Student: What does the starting design look like, and how does it sit?

Tutor: It is a nanobody against a RelE/ParE family toxin from a Varibaculum type II toxin-antitoxin system.

Target: MSARYTVSYTRAAYNDLRGISSYISNSLLAPESAKRQTENLREQIRDLDTLPLRYPLVGWEPWRSMGIRRVAAGKYVIFYEVDENQEKVEVIRVVYSGRNLEEITKDLEK

Starting nanobody: QVQLQESGGGLVQPGGSLRLSCAASGSISSIEIRGWYRQAPGKQRELVAAIMNNSRTYYADSVKGRFTISRDNAKNTVYLQMNSLKPEDTAVYYCTAAGIDARNPYWGQGTQVTVSS

Folding the sequences together gives this model.
Amino acid sequence: MSARYTVSYTRAAYNDLRGISSYISNSLLAPESAKRQTENLREQIRDLDTLPLRYPLVGWEPWRSMGIRRVAAGKYVIFYEVDENQEKVEVIRVVYSGRNLEEITKDLEK
Amino acid sequence: QVQLQESGGGLVQPGGSLRLSCAASGSISSIEIRGWYRQAPGKQRELVAAIMNNSRTYYADSVKGRFTISRDNAKNTVYLQMNSLKPEDTAVYYCTAAGIDARNPYWGQGTQVTVSS
Repeated sequence: MSARYTVSYTRAAYNDLRGISSYISNSLLAPESAKRQTENLREQIRDLDTLPLRYPLVGWEPWRSMGIRRVAAGKYVIFYEVDENQEKVEVIRVVYSGRNLEEITKDLEK
Repeated sequence: QVQLQESGGGLVQPGGSLRLSCAASGSISSIEIRGWYRQAPGKQRELVAAIMNNSRTYYADSVKGRFTISRDNAKNTVYLQMNSLKPEDTAVYYCTAAGIDARNPYWGQGTQVTVSS
């Protein structure tokens, strides 16, 4: 069986999640959707505890040479790094794409 | 916008040392990584060293053990300490800074390092 990595957040990544929740809840007036989206993001992040090398490296420097990886989670991108020796994953940032805010709003109207 | 200003380049003999500095100003809150590239005549620009906000570092194999990147957050400045310099380290050294989601880093104007007898 594969190793199980310890997954942690930088302070910036933690604040990214809070900001996402606050924006959806307070600016888009969709607190139930904020709860669902935030939980989906946390679940995707927890799943990095196994096979964290399965997602690609960031395609631009200097992040690629630093070994920073990215994974899409809906309208957001999770940036993380893997320490194979210590079996740790650290989530660096969670960034929304910006180009799918209209799609999020449409989903809420359904 | 971020402005980057390099200093500390010059002429040095083989085996010598130099310390490069890169001061940053402007909208630096989005910067997650800072580093140094170099470009020798007729060669492509190559990443030499980088440092993340969490203090993790990267070094190209050609400089490991000889170069050290560090930063002083109070001065918004990163340093590249270059020891045991070799003629092949001769290049223009460029400071860089980038956010995690940006594809194009900011660049300084460059500082010349020449290692020659």

Numbering is sequential along each chain. Every structure and outcome here is a computed prediction, with no binding measurements behind it. The nanobody's three CDR loops gather around the target's Trp63, covering a hydrophobic patch on a helix and nearby strands, edged by Glu81, Glu90 and Arg93.

Student: In the binder's CDR3, Arg103 rests against the target's Trp60. What does Arg103 to Leu do?

Tutor: It underperforms the starting design in silico, with no reliable pose. Leucine may lack the reach to lie along that ring.

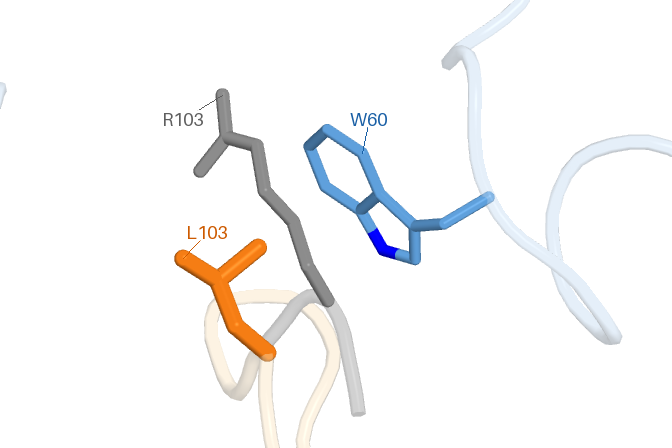
Arg103 to Leu beside Trp60, with the old side chain gray, the new one orange and the target blue. Only one of the repeated predictions is pictured each time, with dashes for its possible hydrogen bonds; some don't hold up in repeat predictions, and the text doesn't count them.

Student: Arg56 in CDR2 forms a salt bridge with the target's Glu81. What about Arg56 to Ala?

Tutor: This variant underperforms too, and its placement is uncertain. Alanine presumably leaves the carboxylate without a partner.

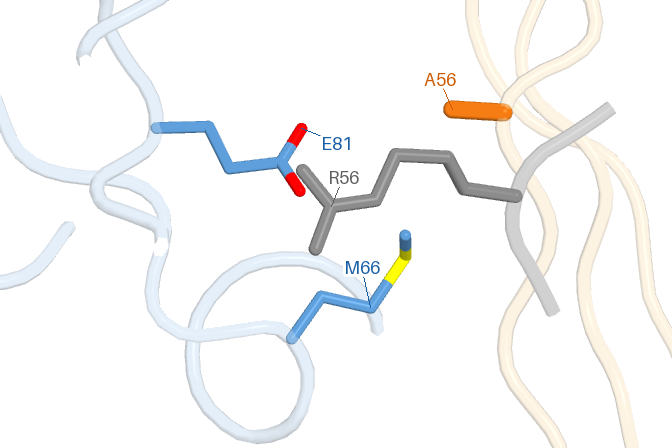
Arg56 to Ala near the target's Met66 and Glu81.

Student: Nearby, Tyr58 lies against the target's Met66. And Tyr58 to Glu?

Tutor: In silico it underperforms, without settling on the target. A charged group is probably a poor replacement for a ring against methionine.

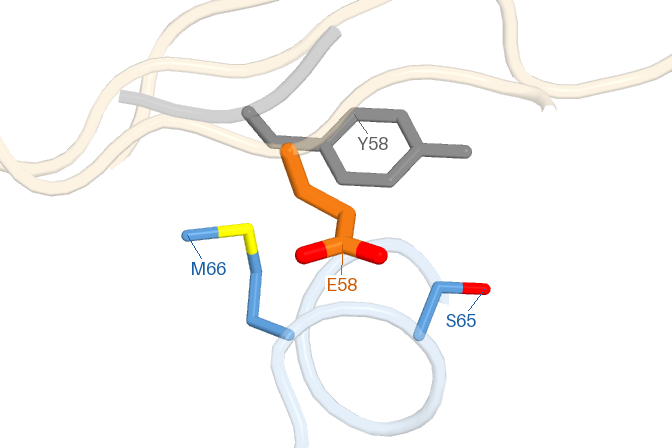
Tyr58 to Glu near the target's Ser65 and Met66.

Student: Back at the Glu81 salt bridge, how does Arg56 to Gln fare?

Tutor: It underperforms, and no dependable pose emerges. Glutamine can donate hydrogen bonds, so polarity alone seems insufficient.

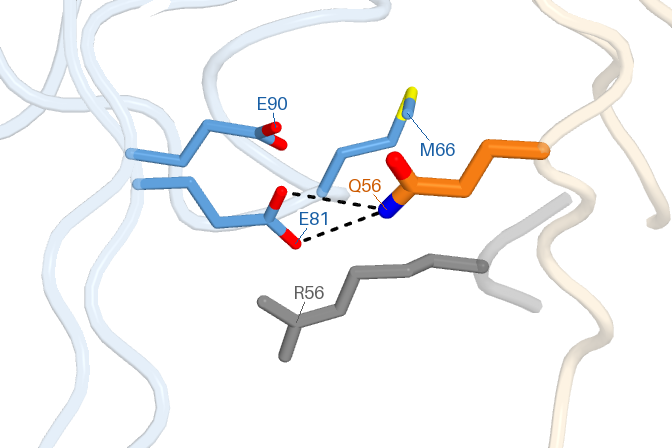
Arg56 to Gln near the target's Met66, Glu81 and Glu90.

Student: Now Tyr58 to Arg, Ala98 to Val, Ile100 to Glu and Asp101 to Trp together. Tyr58 meets the target's Met66, Ala98 grazes Pro62 and Trp63, and Asp101 touches Val95. Ile100 nestles among Trp63, Phe79, Ile92 and Arg93, its backbone hydrogen-bonded to Trp60.

Tutor: The combination underperforms and has no clear pose. Burying glutamate at 100 could be costly, but no mutation is isolated.

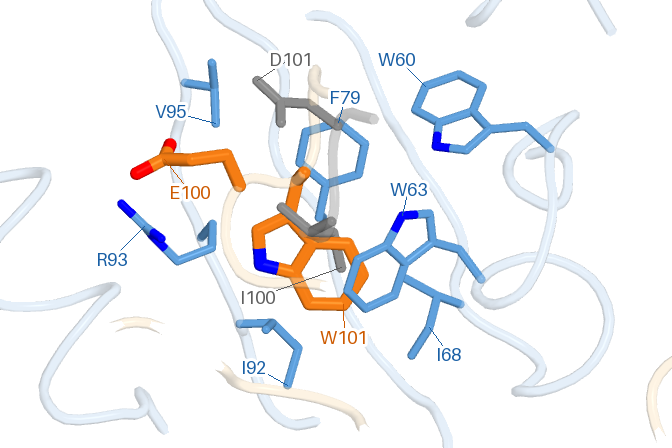
Asp101 to Trp and Ile100 to Glu near the target's Trp63, Phe79 and Val95.

Student: Asn54 in CDR2 hydrogen-bonds to the target's Glu90. What follows from Asn54 to Pro?

Tutor: It performs about level in silico and isn't kept. Proline makes no lasting contact, but the binder's Ala50 now meets Met66 and Arg56 meets Ile92, perhaps offsetting the lost bond.

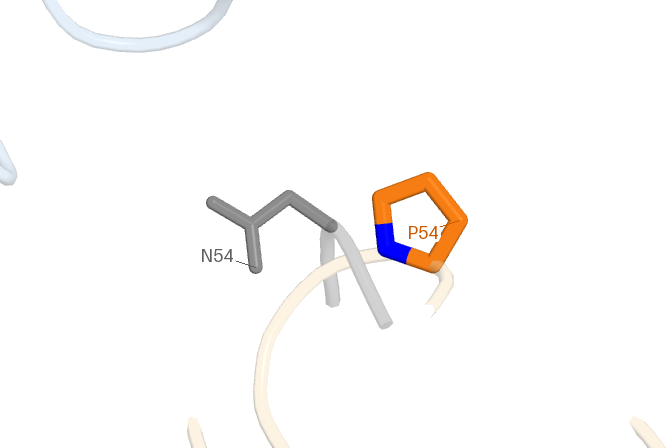
Asn54 to Pro, with the old binder laid onto the new pose and no target residue close enough to draw.

Student: Suppose we combine Asn54 to Gln, Arg56 to Ser, Gly99 to Ala and Ile100 to Tyr. That involves the partners of Glu90 and Glu81, Gly99's backbone bond to Trp63, and the pocket residue.

Tutor: This variant underperforms, with no trustworthy placement. Losing Arg56's salt bridge may contribute, though the effects can't be separated.

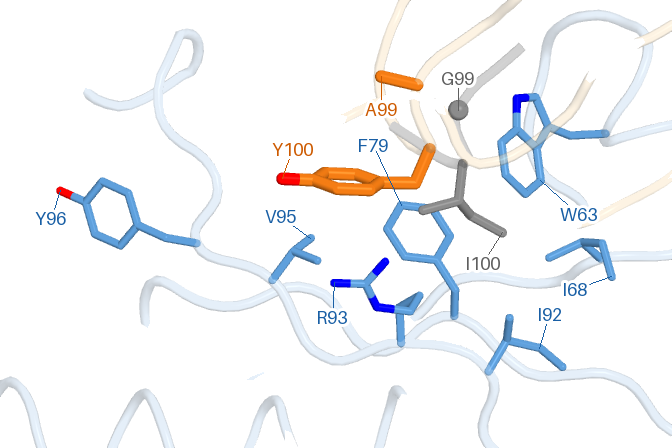
Ile100 to Tyr and Gly99 to Ala near the target's Trp63, Phe79 and Ile92.

Student: And Ile100 to Arg alone, in that pocket by Trp63 and Phe79?

Tutor: It underperforms by a wide margin, and the pose becomes unreliable. The likely problem is a positive charge in a greasy pocket beside the target's Arg93.

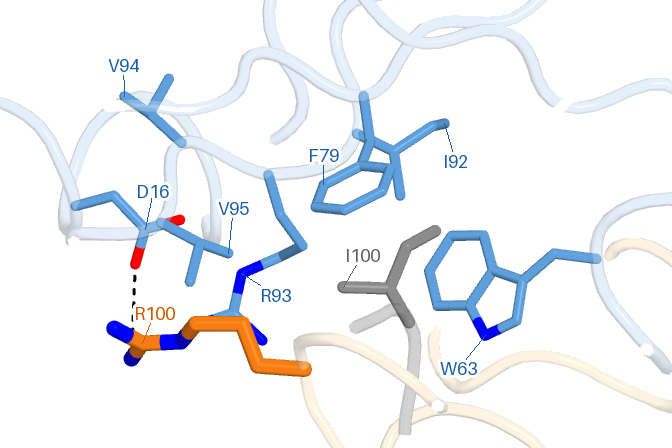
Ile100 to Arg near the target's Trp63, Phe79, Ile92 and Arg93.

Student: Next come Met52 to Phe, Gly99 to Asp, Ala102 to Glu and Pro105 to Lys. Met52 contacts the target's Trp63, Met66, Ile68 and Ile92. The backbones of Gly99 and Ala102 bond to Trp63 and Trp60 respectively, and Pro105 skims Glu61.

Tutor: Together they underperform badly, leaving no credible pose. Crowding at 52 or the new CDR3 charges could be responsible.

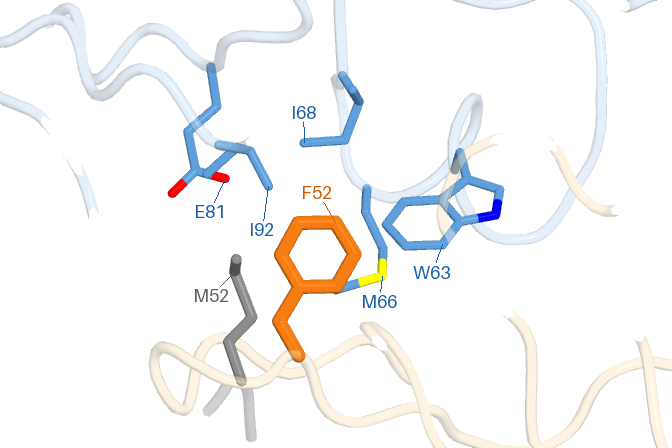
Met52 to Phe near the target's Trp63, Met66, Ile68 and Ile92.

Student: Ile33 in CDR1 sits against the target's Pro62, Trp63 and Met66. What about Ile33 to Phe, with Arg56 to Thr by Glu81, Ala98 to Arg by Pro62, and Ile100 to Val in the pocket?

Tutor: That set underperforms in silico. Its placement is too uncertain for contacts to explain why.

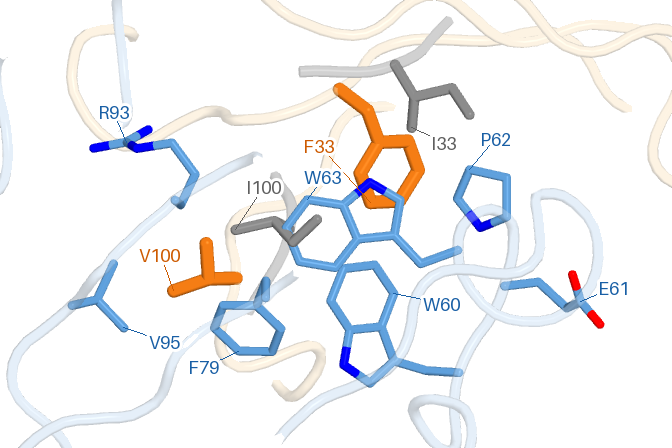
Ile100 to Val and Ile33 to Phe near the target's Pro62, Trp63 and Phe79.

Student: What does Met52 to Arg do on the hydrophobic patch around Met66?

Tutor: The outcome is roughly unchanged, so the starting design remains the current lead. Arg52 keeps the Ile92 contact and forms salt bridges with Glu81 and Glu90. The binder's Tyr58 also bonds to Glu81, and Ala98 meets Pro62. These gains seem to balance the lost packing.

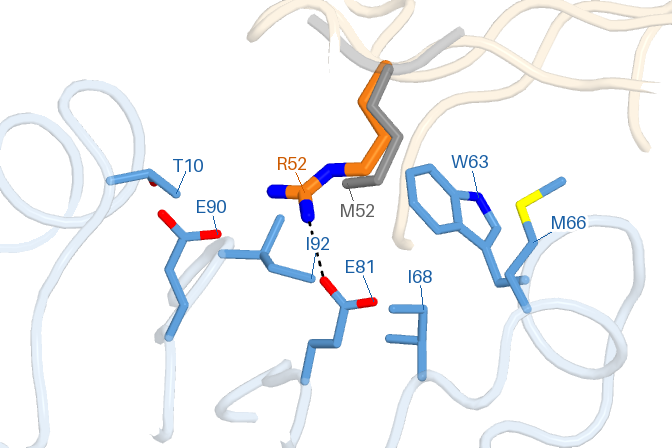
Met52 to Arg near the target's Met66, Glu81, Glu90 and Ile92.

Student: Glu32 in CDR1 leans on the target's Trp63 and makes a salt bridge with Arg93. How does Glu32 to Asp compare?

Tutor: It outperforms in silico and becomes the current lead. The contacts are the same, so they don't explain the gain. Possibly the shorter side chain holds its charge in place more easily.

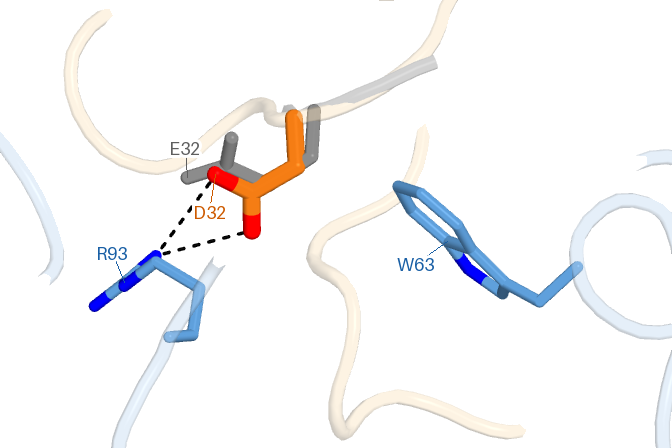
Glu32 to Asp beside the target's Trp63 and Arg93.

Student: With Asp32 now paired with Arg93, what about Asp32 to Tyr?

Tutor: It heavily underperforms the current lead, with no convincing pose. Tyrosine adds bulk and can't form the salt bridge, and either may matter.

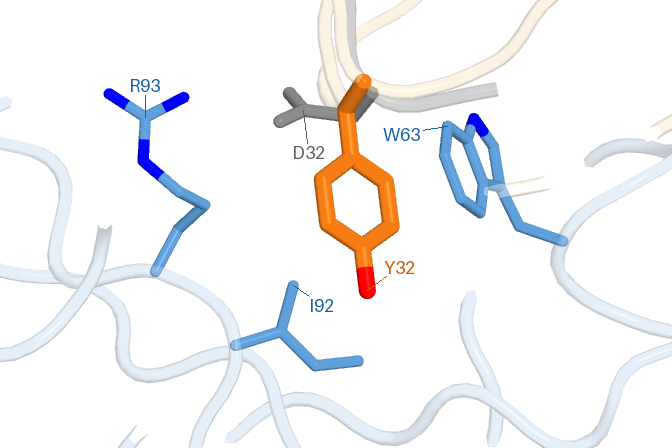
Asp32 to Tyr near the target's Trp63, Ile92 and Arg93.

Student: In the current lead, Arg56 pairs with Glu81, touches Met66 and hydrogen-bonds to its backbone. And Arg56 to Phe?

Tutor: The variant underperforms. The ring rests on Glu81 but makes neither polar interaction, suggesting that packing alone isn't enough here.

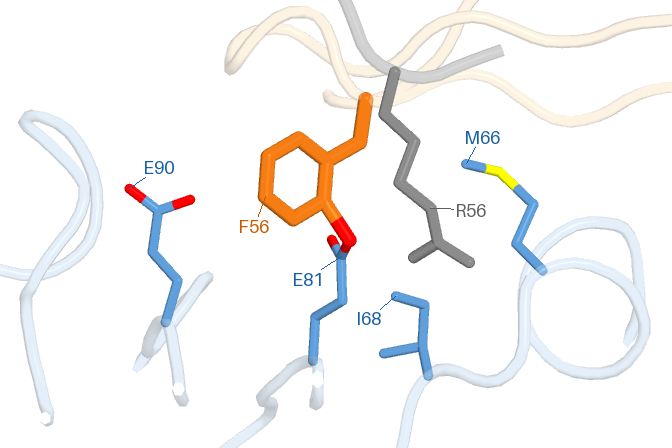
Arg56 to Phe near the target's Met66 and Glu81.

Student: Ala98 only brushes the target's Trp63. What happens with Ala98 to Gln?

Tutor: This one outperforms in silico and is the new current lead. Gln98 lightly touches Trp60, Glu61, Pro62 and Trp63, while Ile100 loses its backbone bond to Trp60. The contacts offer no clear explanation, though glutamine may fill spare room.

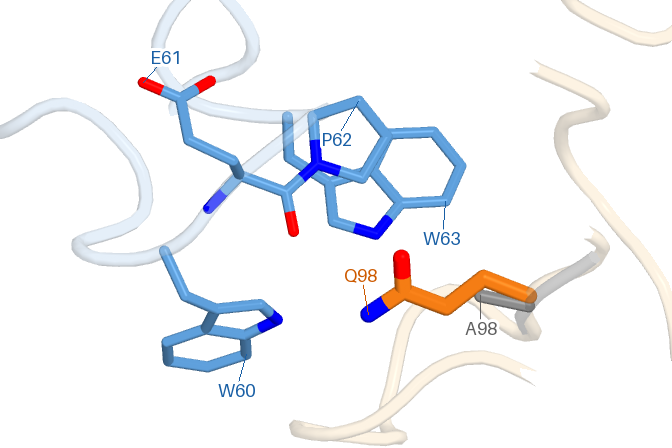
Ala98 to Gln near the target's Trp60, Glu61, Pro62 and Trp63.

Student: What about Asp32 to Gly, at the Trp63 and Arg93 contact?

Tutor: It underperforms sharply. Glycine just grazes Trp63, the salt bridge disappears, and Asn54 lets go of Glu90. Gln98 gains a bond to Glu61's backbone, Gly99 bonds to Trp63 and Asp101 meets Val95, but these don't compensate. With the tyrosine result, this suggests that position 32 needs its acid.

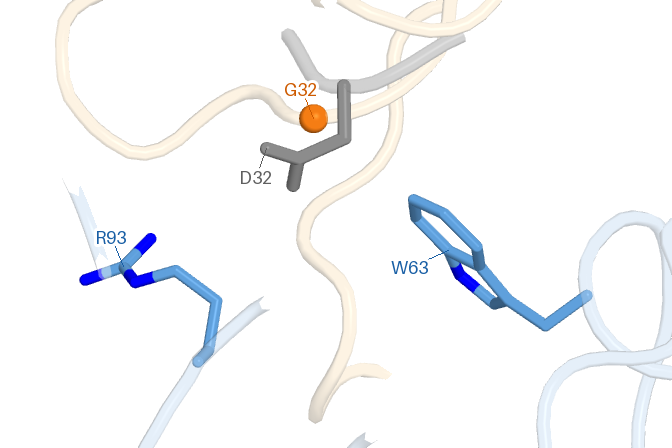
Asp32 to Gly near the target's Trp63 and Arg93.

Student: Consider Gly99 to Asn, Ile100 to Tyr, Asp101 to Glu and Arg103 to Tyr. The old residues respectively skim Trp63, fill the pocket, graze Val95 and rest on Trp60.

Tutor: The variant underperforms by a long way. Asn99 still skims Trp63 and Glu101 presses on Val95. Tyr100 adds the target's Ile68, and Tyr103 adds its Ile104 and Asp107. However, Asn54 loses hydrogen bonds to Glu81 and Glu90, so the reshaped CDR3 may displace CDR2.

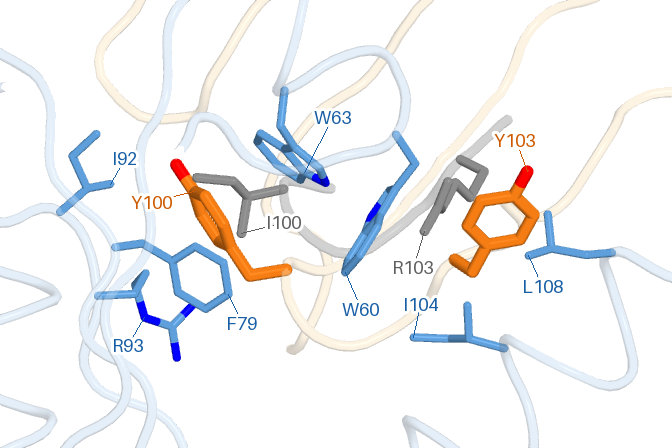
Ile100 to Tyr and Arg103 to Tyr near the target's Trp60, Trp63, Phe79 and Ile104.

Student: And Ile33 to Val, Arg56 to Asn, Tyr58 to Phe and Gly99 to Arg? Ile33 touches Pro62, Trp63 and Met66, Arg56 pairs with Glu81, Tyr58 lies on Ser65 and Met66, and Gly99 skims Trp63.

Tutor: This combination outperforms in silico and becomes the current lead. Val33 gives up Met66, which the binder's Ala50 now meets. Asn56 hydrogen-bonds to Glu81, Phe58 keeps the ring's contacts, and Arg99 only brushes Trp63. No single mutation can be credited, but a well-placed hydrogen bond at 56 appears workable in this setting.

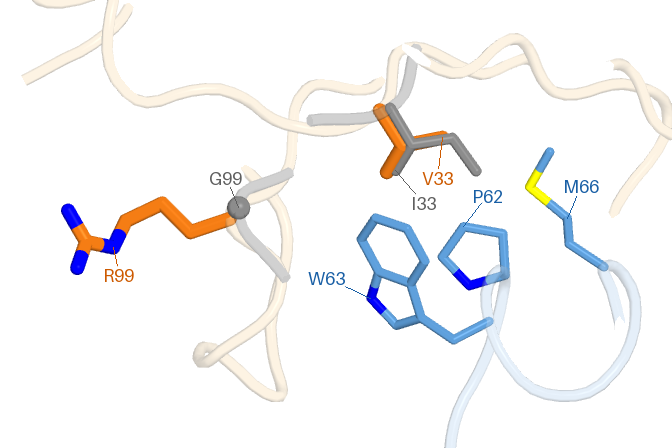
Ile33 to Val and Gly99 to Arg near the target's Pro62, Trp63 and Met66.

Student: Which design is best overall?

Tutor: That last variant, carrying Asp32, Val33, Asn56, Phe58, Gln98 and Arg99. It far outperforms the start in silico, with a confidently predicted interface.

Final nanobody: QVQLQESGGGLVQPGGSLRLSCAASGSISSIDVRGWYRQAPGKQRELVAAIMNNSNTFYADSVKGRFTISRDNAKNTVYLQMNSLKPEDTAVYYCTAQRIDARNPYWGQGTQVTVSS

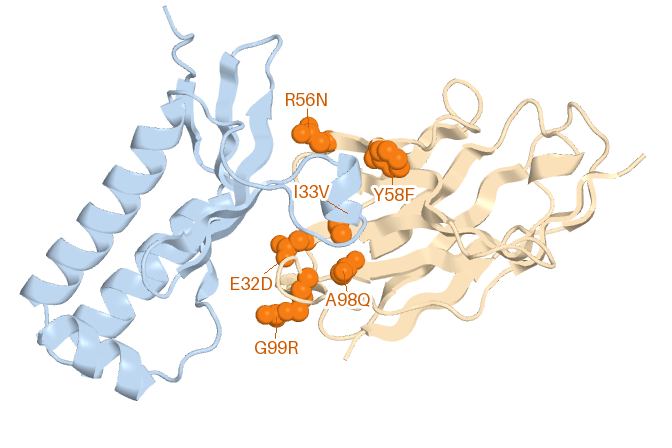
The final complex, with the target pale blue, the binder pale orange and side chains that differ from the start as orange spheres.

Student: So what does this target want from a binder?

Tutor: The predictions favor hydrophobic cover around the target's Trp63 and Met66: Ile100 in the pocket, Met52 alongside, valine or isoleucine at 33, and a ring at 58. At the rim, they favor a short acid at 32 for Arg93, Arg103 against Trp60, and a hydrogen-bond donor at 56 for Glu81, either arginine or, with its accompanying mutations, asparagine. Glutamine is preferred over alanine at 98, while 54 tolerates proline and 52 tolerates arginine.

They argue against charge at 100, glutamate at 58, leucine at 103, removing the acid at 32, and alanine, glutamine or phenylalanine at 56. Extra contacts alone don't ensure stronger predicted binding.